The surface covered on this bacterial SnoaL-like domain-containing protein was mostly helical, with small and hydrophobic side chains lying among charged and polar ones. The binder was a 113-residue nanobody (VHH), numbered here sequentially along its chain. No experimental measurements were used, so every structure and binding effect is a computational prediction.

Target sequence: MEKDALVKLAIEYFKKVDAGDASYLDLFSEEVDFFFPKFGRAMGKDSLVEFGNRIGSSLSSIWHDIDGFNITVSGNTVIVEGQEGGVMSDGTVWPDNKISTGRFCSVFEFTDHLISRMYVYVDPDFPSLDVARSSVLSGQQQA

Starting nanobody: DVQLQASGGGSVQAGGSLRLSCVASQNISDLNALGWYRQVPGSQRERVALIFKNSILYAGSVEGRFTISRDNAKNSIYLQMNNLKPEDSAVYYCRAFKGEWYWGQGTQVTVSS

In silico complex, binder last:
Amino acid sequence: MEKDALVKLAIEYFKKVDAGDASYLDLFSEEVDFFFPKFGRAMGKDSLVEFGNRIGSSLSSIWHDIDGFNITVSGNTVIVEGQEGGVMSDGTVWPDNKISTGRFCSVFEFTDHLISRMYVYVDPDFPSLDVARSSVLSGQQQA
Amino acid sequence: DVQLQASGGGSVQAGGSLRLSCVASQNISDLNALGWYRQVPGSQRERVALIFKNSILYAGSVEGRFTISRDNAKNSIYLQMNNLKPEDSAVYYCRAFKGEWYWGQGTQVTVSS
């Protein structure tokens, strides 16, 4: 598969997610290997549906800064590093300038033009509840 | 908790139609994942049709022949099965997600050639 086509499919996933368009499920294989921190690893589109229901019940909106993505392609694997943010159902906004940064990395593996693996590496502590255990580095630039 | 009761199964000749119904014990209007699965003896349950928000997932083997729908006022989910084939013979289960997955009791569909 051409590398530009794989990148386009990965970006389409983020566009559909940000638009609230559940047809993003059509981008995945039936037996997709999915991972998200604290939710764990699970197989299949039914797991994506379960995940979407759980995370979606707490969110009013989500966005990804697609123009700012750092994208690496290796064979059938696309690695996306970037910035996300959003608003939770209770009005909490992230990133929040405490410890919630919205930095993420998603690893996509493709088989037959479908996402067969998606591992997401993000801190799911959007409202910075873990501040008692964690603090930003002393040299870190603030927003 | 969601209790689900499926009905409408039966025997039919190939090329025929059946409509399955599933009634939920609770209001389903705010549920975002509702569907139909089927199982033949010795196999795992497979997704036949699933409503997820504004999207519907059909198994490739039934696309164009089966239609899932919901009626929130009746707390019901339906599966219209047209142009039935012997390989559609199975026990059909409805399923819903509310914090976790819930299964209905099955209804048998038998399609003779």
């Amino acid at each position: 598969m051409e590398k530009d086509a794989l990148v386009k499919l990965a970006i389409e996933y983020f566009k559909k997610v940000d638009a609230g368009d559940a047809s993003y499920l059509d981008l995945f294989s039936e037996e997709v290997d999915f991972f998200f921190p604290k939710f764990g690893r699970a197989m299949g589109k039914d797991s994506l549906v379960e995940f979407g229901n759980r995370i979606g019940s707490s969110l009013s909106s989500i966005w990804h800064d697609i123009d700012g993505f750092n994208i690496t392609v290796s064979g059938n694997t696309v690695i996306v590093e970037g910035q996300e943010g959003g608003v939770m159902s209770d009005g909490t906004v992230w990133p929040d300038n405490k410890i919630s940064t919205g930095r993420f990395c998603s690893v996509f593996e493709f088989t037959d033009h479908l996402i067969s693996r998606m591992y997401v590496y993000v801190d799911p502590d959007f409202p910075s509840l873990d501040v008692a255990r964690s603090s930003v580095l002393s040299g870190q630039q603030q927003a | 908790d969601v209790q689900l009761q499926a009905s409408g199964g039966g025997s039919v000749q190939a090329g025929g139609s059946l409509r399955l119904s599933c009634v939920a014990s609770q209001n389903i209007s705010d549920l975002n994942a509702l569907g139909w699965y089927r199982q033949v003896p010795g196999s795992q349950r497979e997704r036949v049709a699933l409503i997820f928000k504004n999207s519907i997932l059909y198994a490739g083997s039934v696309e164009g022949r089966f239609t899932i729908s919901r009626d929130n006022a009746k707390n019901s989910i339906y599966l219209q099965m047209n142009n039935l084939k012997p390989e559609d013979s199975a026990v059909y289960y409805c399923r819903a997600f509310k914090g976790e997955w819930y299964w209905g009791q099955g209804t048998q569909v038998t399609v003779s050639s």

In the starting model, the binder's CDR2 lay against target Ala22, Leu25, Lys45, Val49 and Gly52, while CDR3 reached Val49, Glu50, Asn53 and Arg54. Binder Tyr37, Arg47 and Arg95 converged on target Asp46. Each mutant was built from and compared with the reference, meaning the best design up to that point.

Against the reference, the p.Arg95Tyr mutant was predicted to bind far more weakly. Arg95, in CDR3, had formed a salt bridge with target Asp46, and with tyrosine there the binder could not be placed reliably. A neutral ring probably could not replace the positive charge facing that carboxylate.

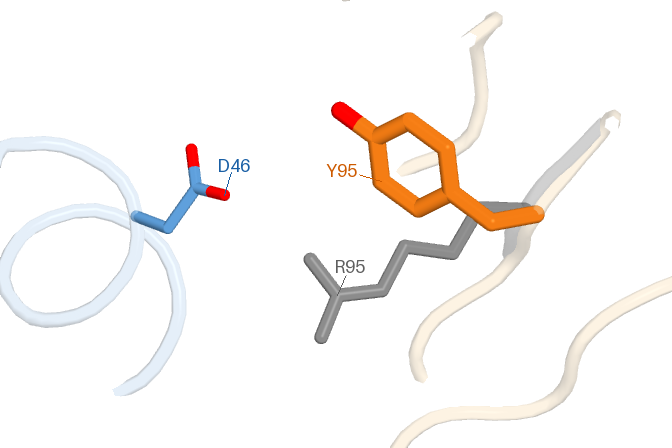
The p.Arg95Tyr mutant laid onto the earlier design's pose near target Asp46, with the old side chain gray, the new one orange and target residues blue. These views use one predicted model apiece and draw its polar contacts as dashes; the text follows the consensus of the predictions, so the two can differ.

In CDR2, the p.Phe52Ser swap greatly decreased the computed affinity. Phe52 had rested against target Ala22, Leu25, Val49 and Gly52, whereas the serine mutant gave no dependable model of the complex. A small polar side chain would presumably leave this hydrophobic patch uncovered.

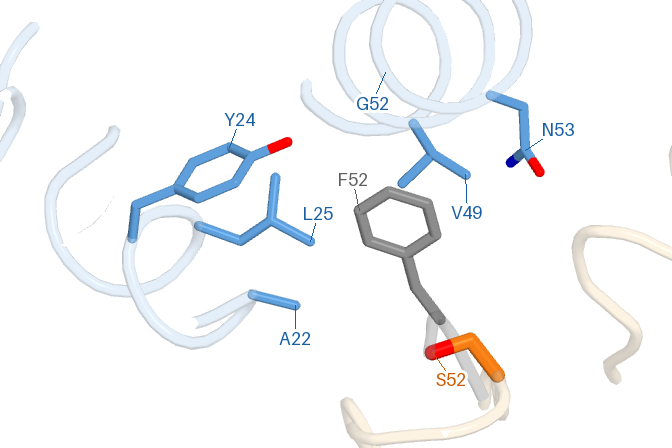
The p.Phe52Ser mutant laid onto the earlier design's pose, with target Ala22, Tyr24, Leu25, Val49, Gly52 and Asn53.

On the prediction for p.Ser55His, binding became stronger. In this CDR2 position, serine had touched only target Ala22. Histidine kept that contact, extended to Ser23 and Asp26, and hydrogen-bonded to Asp26, so the gain plausibly came from a polar ring long enough to reach the acid. This mutant became the reference.

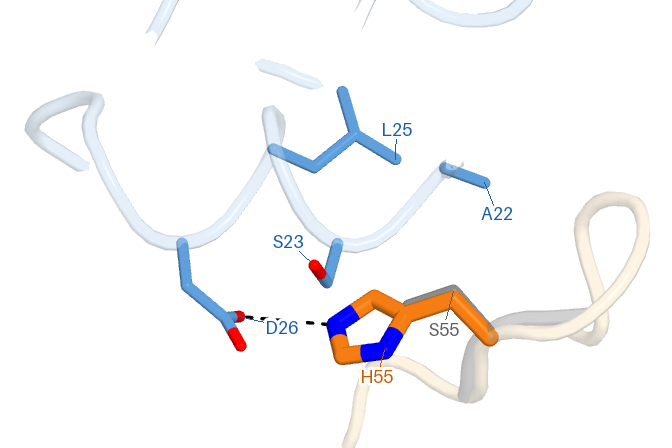
The p.Ser55His swap beside target Ala22, Ser23, Leu25 and Asp26.

The computed effect of p.Phe52Leu was strongly unfavorable. Leucine still met target Ala22 and Val49 but lost Leu25 and Gly52, and a new contact between binder Asn32 and target Asn53 did not compensate. Together with the serine result, this suggested that the patch needed the breadth of an aromatic ring as well as hydrophobicity.

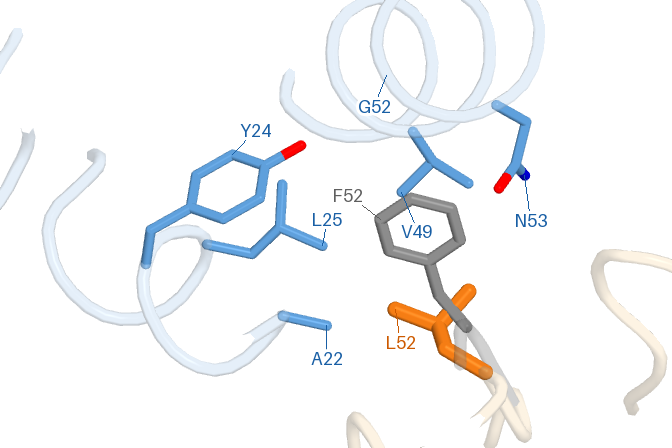
The p.Phe52Leu swap among target Ala22, Tyr24, Leu25, Val49, Gly52 and Asn53.

When p.Phe97Tyr was introduced into CDR3, predicted binding stayed about the same. Both rings lay against target Glu50, Asn53 and Arg54, and the added hydroxyl showed no hydrogen bond to the target. Elsewhere, binder Asn54 gained a hydrogen bond to the backbone of target Gly20, without evident benefit. The reference kept Phe97.

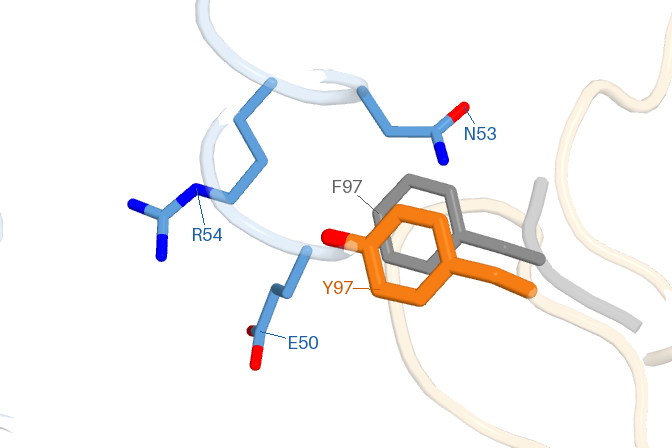
The p.Phe97Tyr swap beside target Glu50, Asn53 and Arg54.

What p.Gly99Phe produced in the model was essentially unaltered binding. This CDR3 glycine had only grazed target Arg54, and phenylalanine found no lasting contact, probably because the position lay at the edge of the interface. Binder Phe52 picked up target Tyr24, but the swap was not retained.

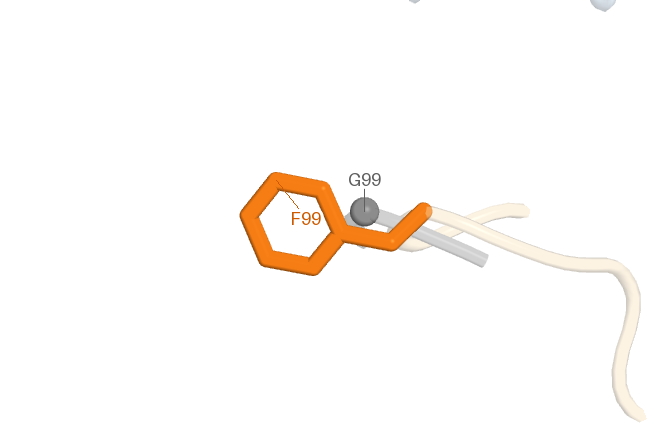
The p.Gly99Phe swap, with no target residue close enough to be drawn.

Compared with the reference, the p.Leu50Trp mutant was expected to bind much more weakly. Leu50, in CDR2, had sat against target Val49, and the tryptophan version had no trustworthy binding pose. The bulky indole may have crowded a space that suited leucine.

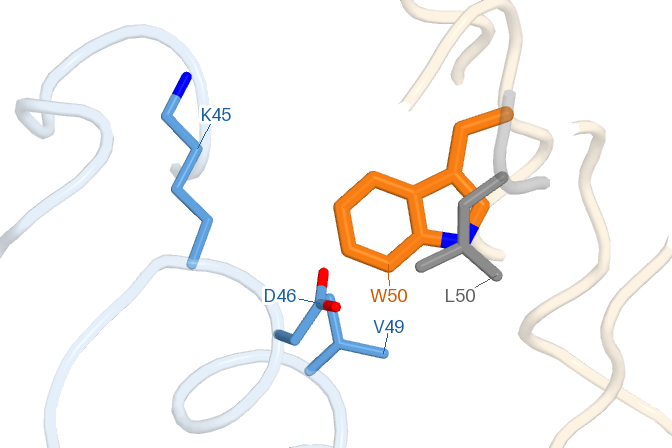
The p.Leu50Trp swap near target Lys45, Asp46 and Val49.

The p.His55Lys swap sharply lowered the modelled affinity. Histidine had contacted target Ala22, Ser23 and Asp26, while lysine left the placement of the binder uncertain. A positive charge near Asp26 was therefore not enough, and the ring's shape and hydrogen-bond geometry may have mattered. That alone could not explain why lysine fared so badly when serine had been tolerated.

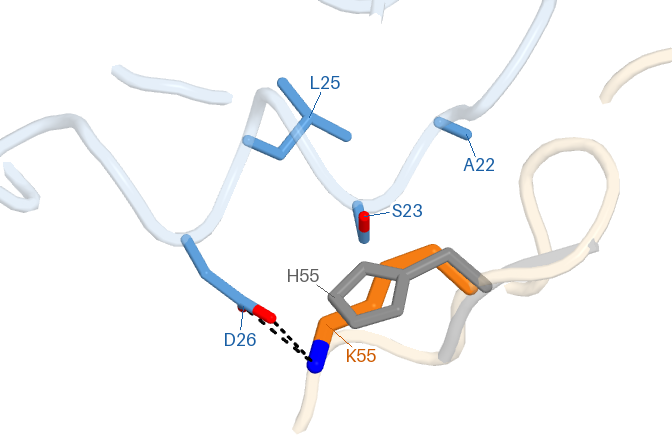
The p.His55Lys swap beside target Ala22, Ser23, Leu25 and Asp26.

By prediction, p.Gly99Ser made binding little different. The glycine's faint touch on target Arg54 gave way to a serine with no consistent target contact. Since a large ring and a small polar group were both neutral, this position appeared to contribute little, and glycine stayed.

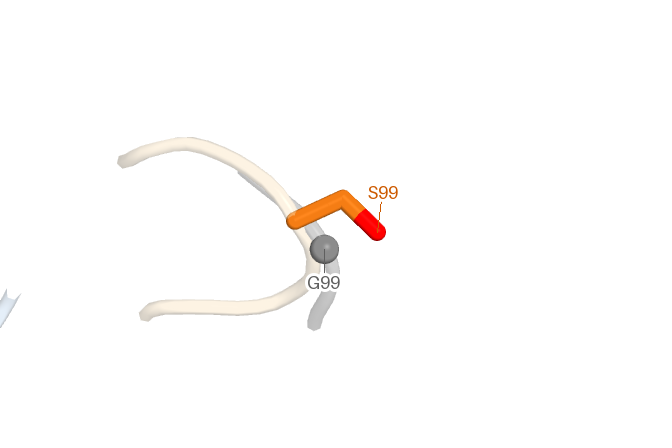
The p.Gly99Ser swap, with no target residue near enough to be shown.

For p.Leu50Asn, the modelled effect was heavily unfavorable. Leucine's contact with target Val49 was hydrophobic, and replacing it with an amide of similar size left no convincing complex. With tryptophan also rejected, the site seemed to require both moderate size and nonpolar character.

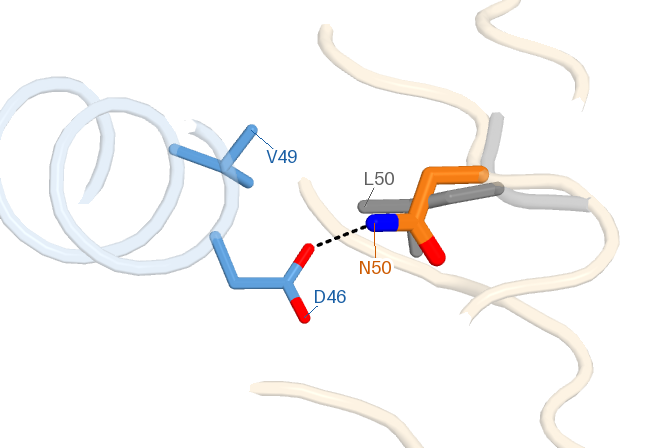
The p.Leu50Asn swap near target Asp46 and Val49.

With p.Lys53Phe introduced into CDR2, predicted binding improved greatly. Lysine had merely brushed target Ala22, whereas phenylalanine settled against target Gly52 and Asn53. Glycine's lack of a side chain probably let the ring lie close to the helix. Binder Phe52 also gained target Tyr24, and binder Asn54 bonded to the Gly20 backbone, but each of those contacts had appeared in a neutral mutant, making the new ring the likelier cause. This mutant became the reference.

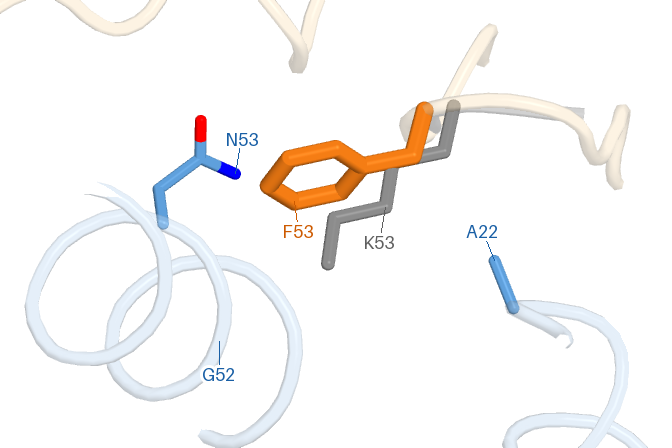
The p.Lys53Phe swap beside target Ala22, Gly52 and Asn53.

What p.Ala33Thr produced was tighter computed binding. In CDR1, alanine had been only marginally in contact with target Val49 and Asn53. Threonine formed a hydrogen bond to Asn53, apparently supplying a partner for that amide with little added bulk. The swap joined His55 and Phe53 in the reference.

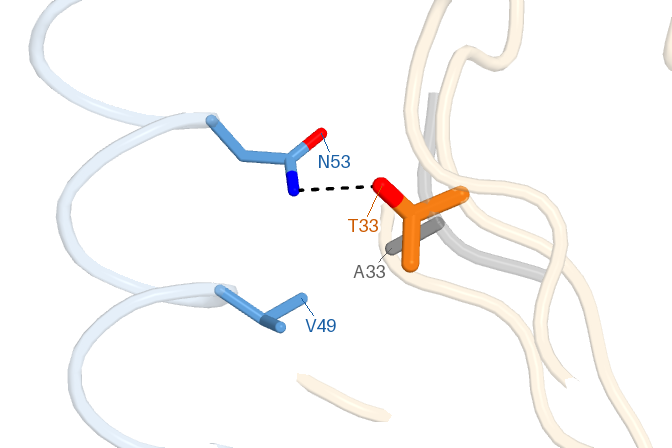
The p.Ala33Thr swap beside target Val49 and Asn53.

Set against that reference, the p.Thr33Tyr mutant was predicted to bind far more weakly. Threonine had hydrogen-bonded to target Asn53, but with tyrosine no reliable pose emerged. Tyrosine also has a hydroxyl, though it sits at the end of a ring that was probably too large for this spot.

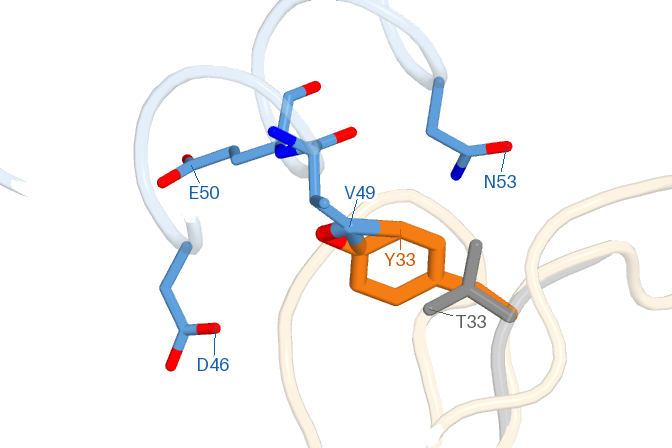
The p.Thr33Tyr swap near target Asp46, Val49, Glu50 and Asn53.

At the same position, p.Thr33His steeply reduced the expected affinity. Histidine could in principle have taken over the hydrogen bond to target Asn53, yet the complex could not be modelled with confidence. Because alanine had been tolerated without that bond, crowding was the more plausible explanation for both rings.

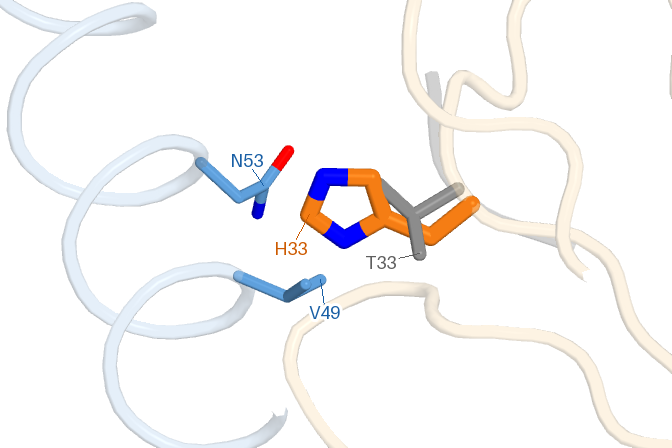
The p.Thr33His swap near target Val49 and Asn53.

On the prediction for p.Asn54Thr, binding was about the same. This CDR2 asparagine had hydrogen-bonded to the backbone of target Gly20 and Ala22, while threonine only skimmed Ala22. Those bonds may have been worth little more than the bonds to water that they replaced. Asn54 stayed in the reference.

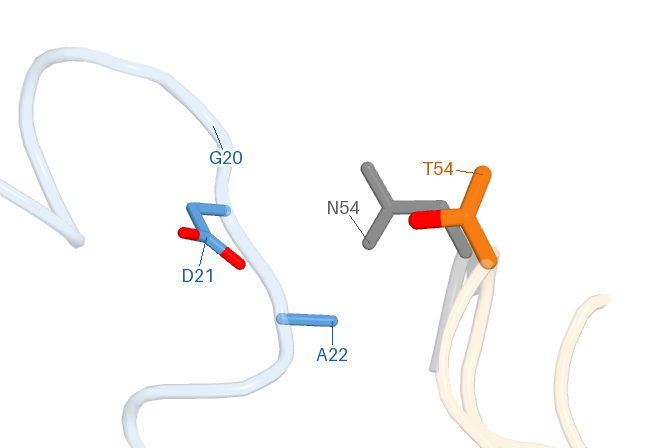
The p.Asn54Thr swap beside target Gly20, Asp21 and Ala22.

The computed effect of p.Asn54Ala was roughly neutral. Alanine lost both backbone hydrogen bonds and held no stable target contact. Elsewhere, binder Thr33 gained contact with target Val49, and binder His55 lost its packing against Asp26. The result again suggested that the asparagine's bonds were dispensable, and the reference was unchanged.

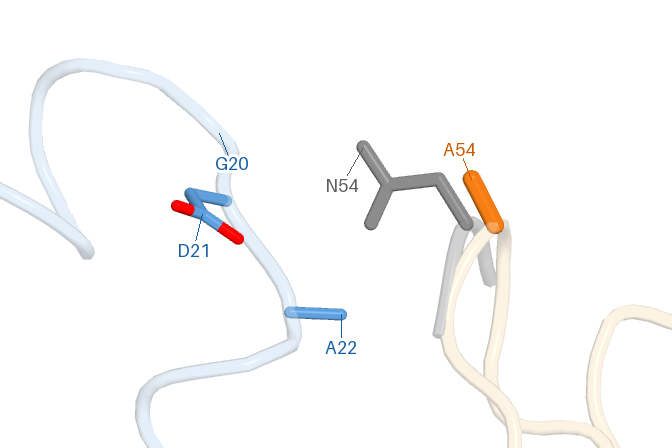
The p.Asn54Ala swap beside target Gly20, Asp21 and Ala22.

The best design overall carried p.Ala33Thr, p.Lys53Phe and p.Ser55His. It was predicted to bind far better than the starting nanobody, with a confidently modelled interface.

Final nanobody: DVQLQASGGGSVQAGGSLRLSCVASQNISDLNTLGWYRQVPGSQRERVALIFFNHILYAGSVEGRFTISRDNAKNSIYLQMNNLKPEDSAVYYCRAFKGEWYWGQGTQVTVSS

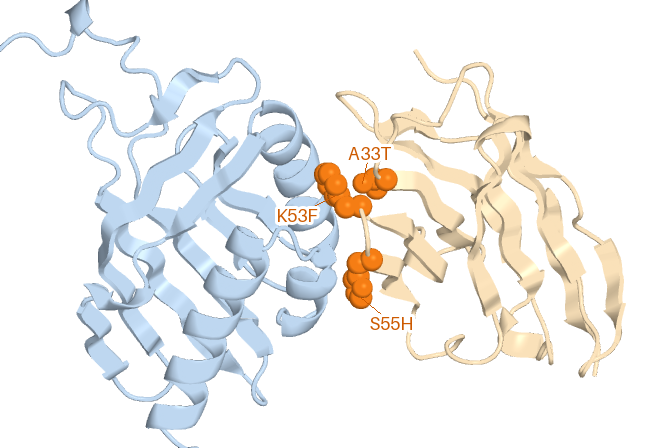
The whole final complex, with the target pale blue, the binder pale orange and the side chains that differ from the start as orange spheres.

Taken together, the predictions favored a binder that covered the target's hydrophobic patch closely and paired with the acids around it. Binder Phe52 supplied the broad ring over target Ala22, Tyr24, Leu25, Val49 and Gly52, and Leu50 supplied a medium-sized nonpolar side chain against Val49. Binder Arg95 provided positive charge at target Asp46. Binder Tyr37 and Arg47 also engaged Asp46, with Arg47 bridging to Glu30 as well, but neither was varied, nor were the hydrophobic contacts from binder Leu57 and Trp101.

Around that core, the models favored an aromatic ring at binder position 53 against target Gly52 and Asn53, a small hydrogen-bonding residue at 33 facing target Asn53, and histidine at 55 reaching target Asp26. Binder position 97 accepted phenylalanine or tyrosine, and the swaps tried at 54 and 99 made little difference. The predictions argued against shrinking binder Phe52, making Leu50 bulky or polar, trading away the charge of Arg95, or placing a ring at 33 or lysine at 55.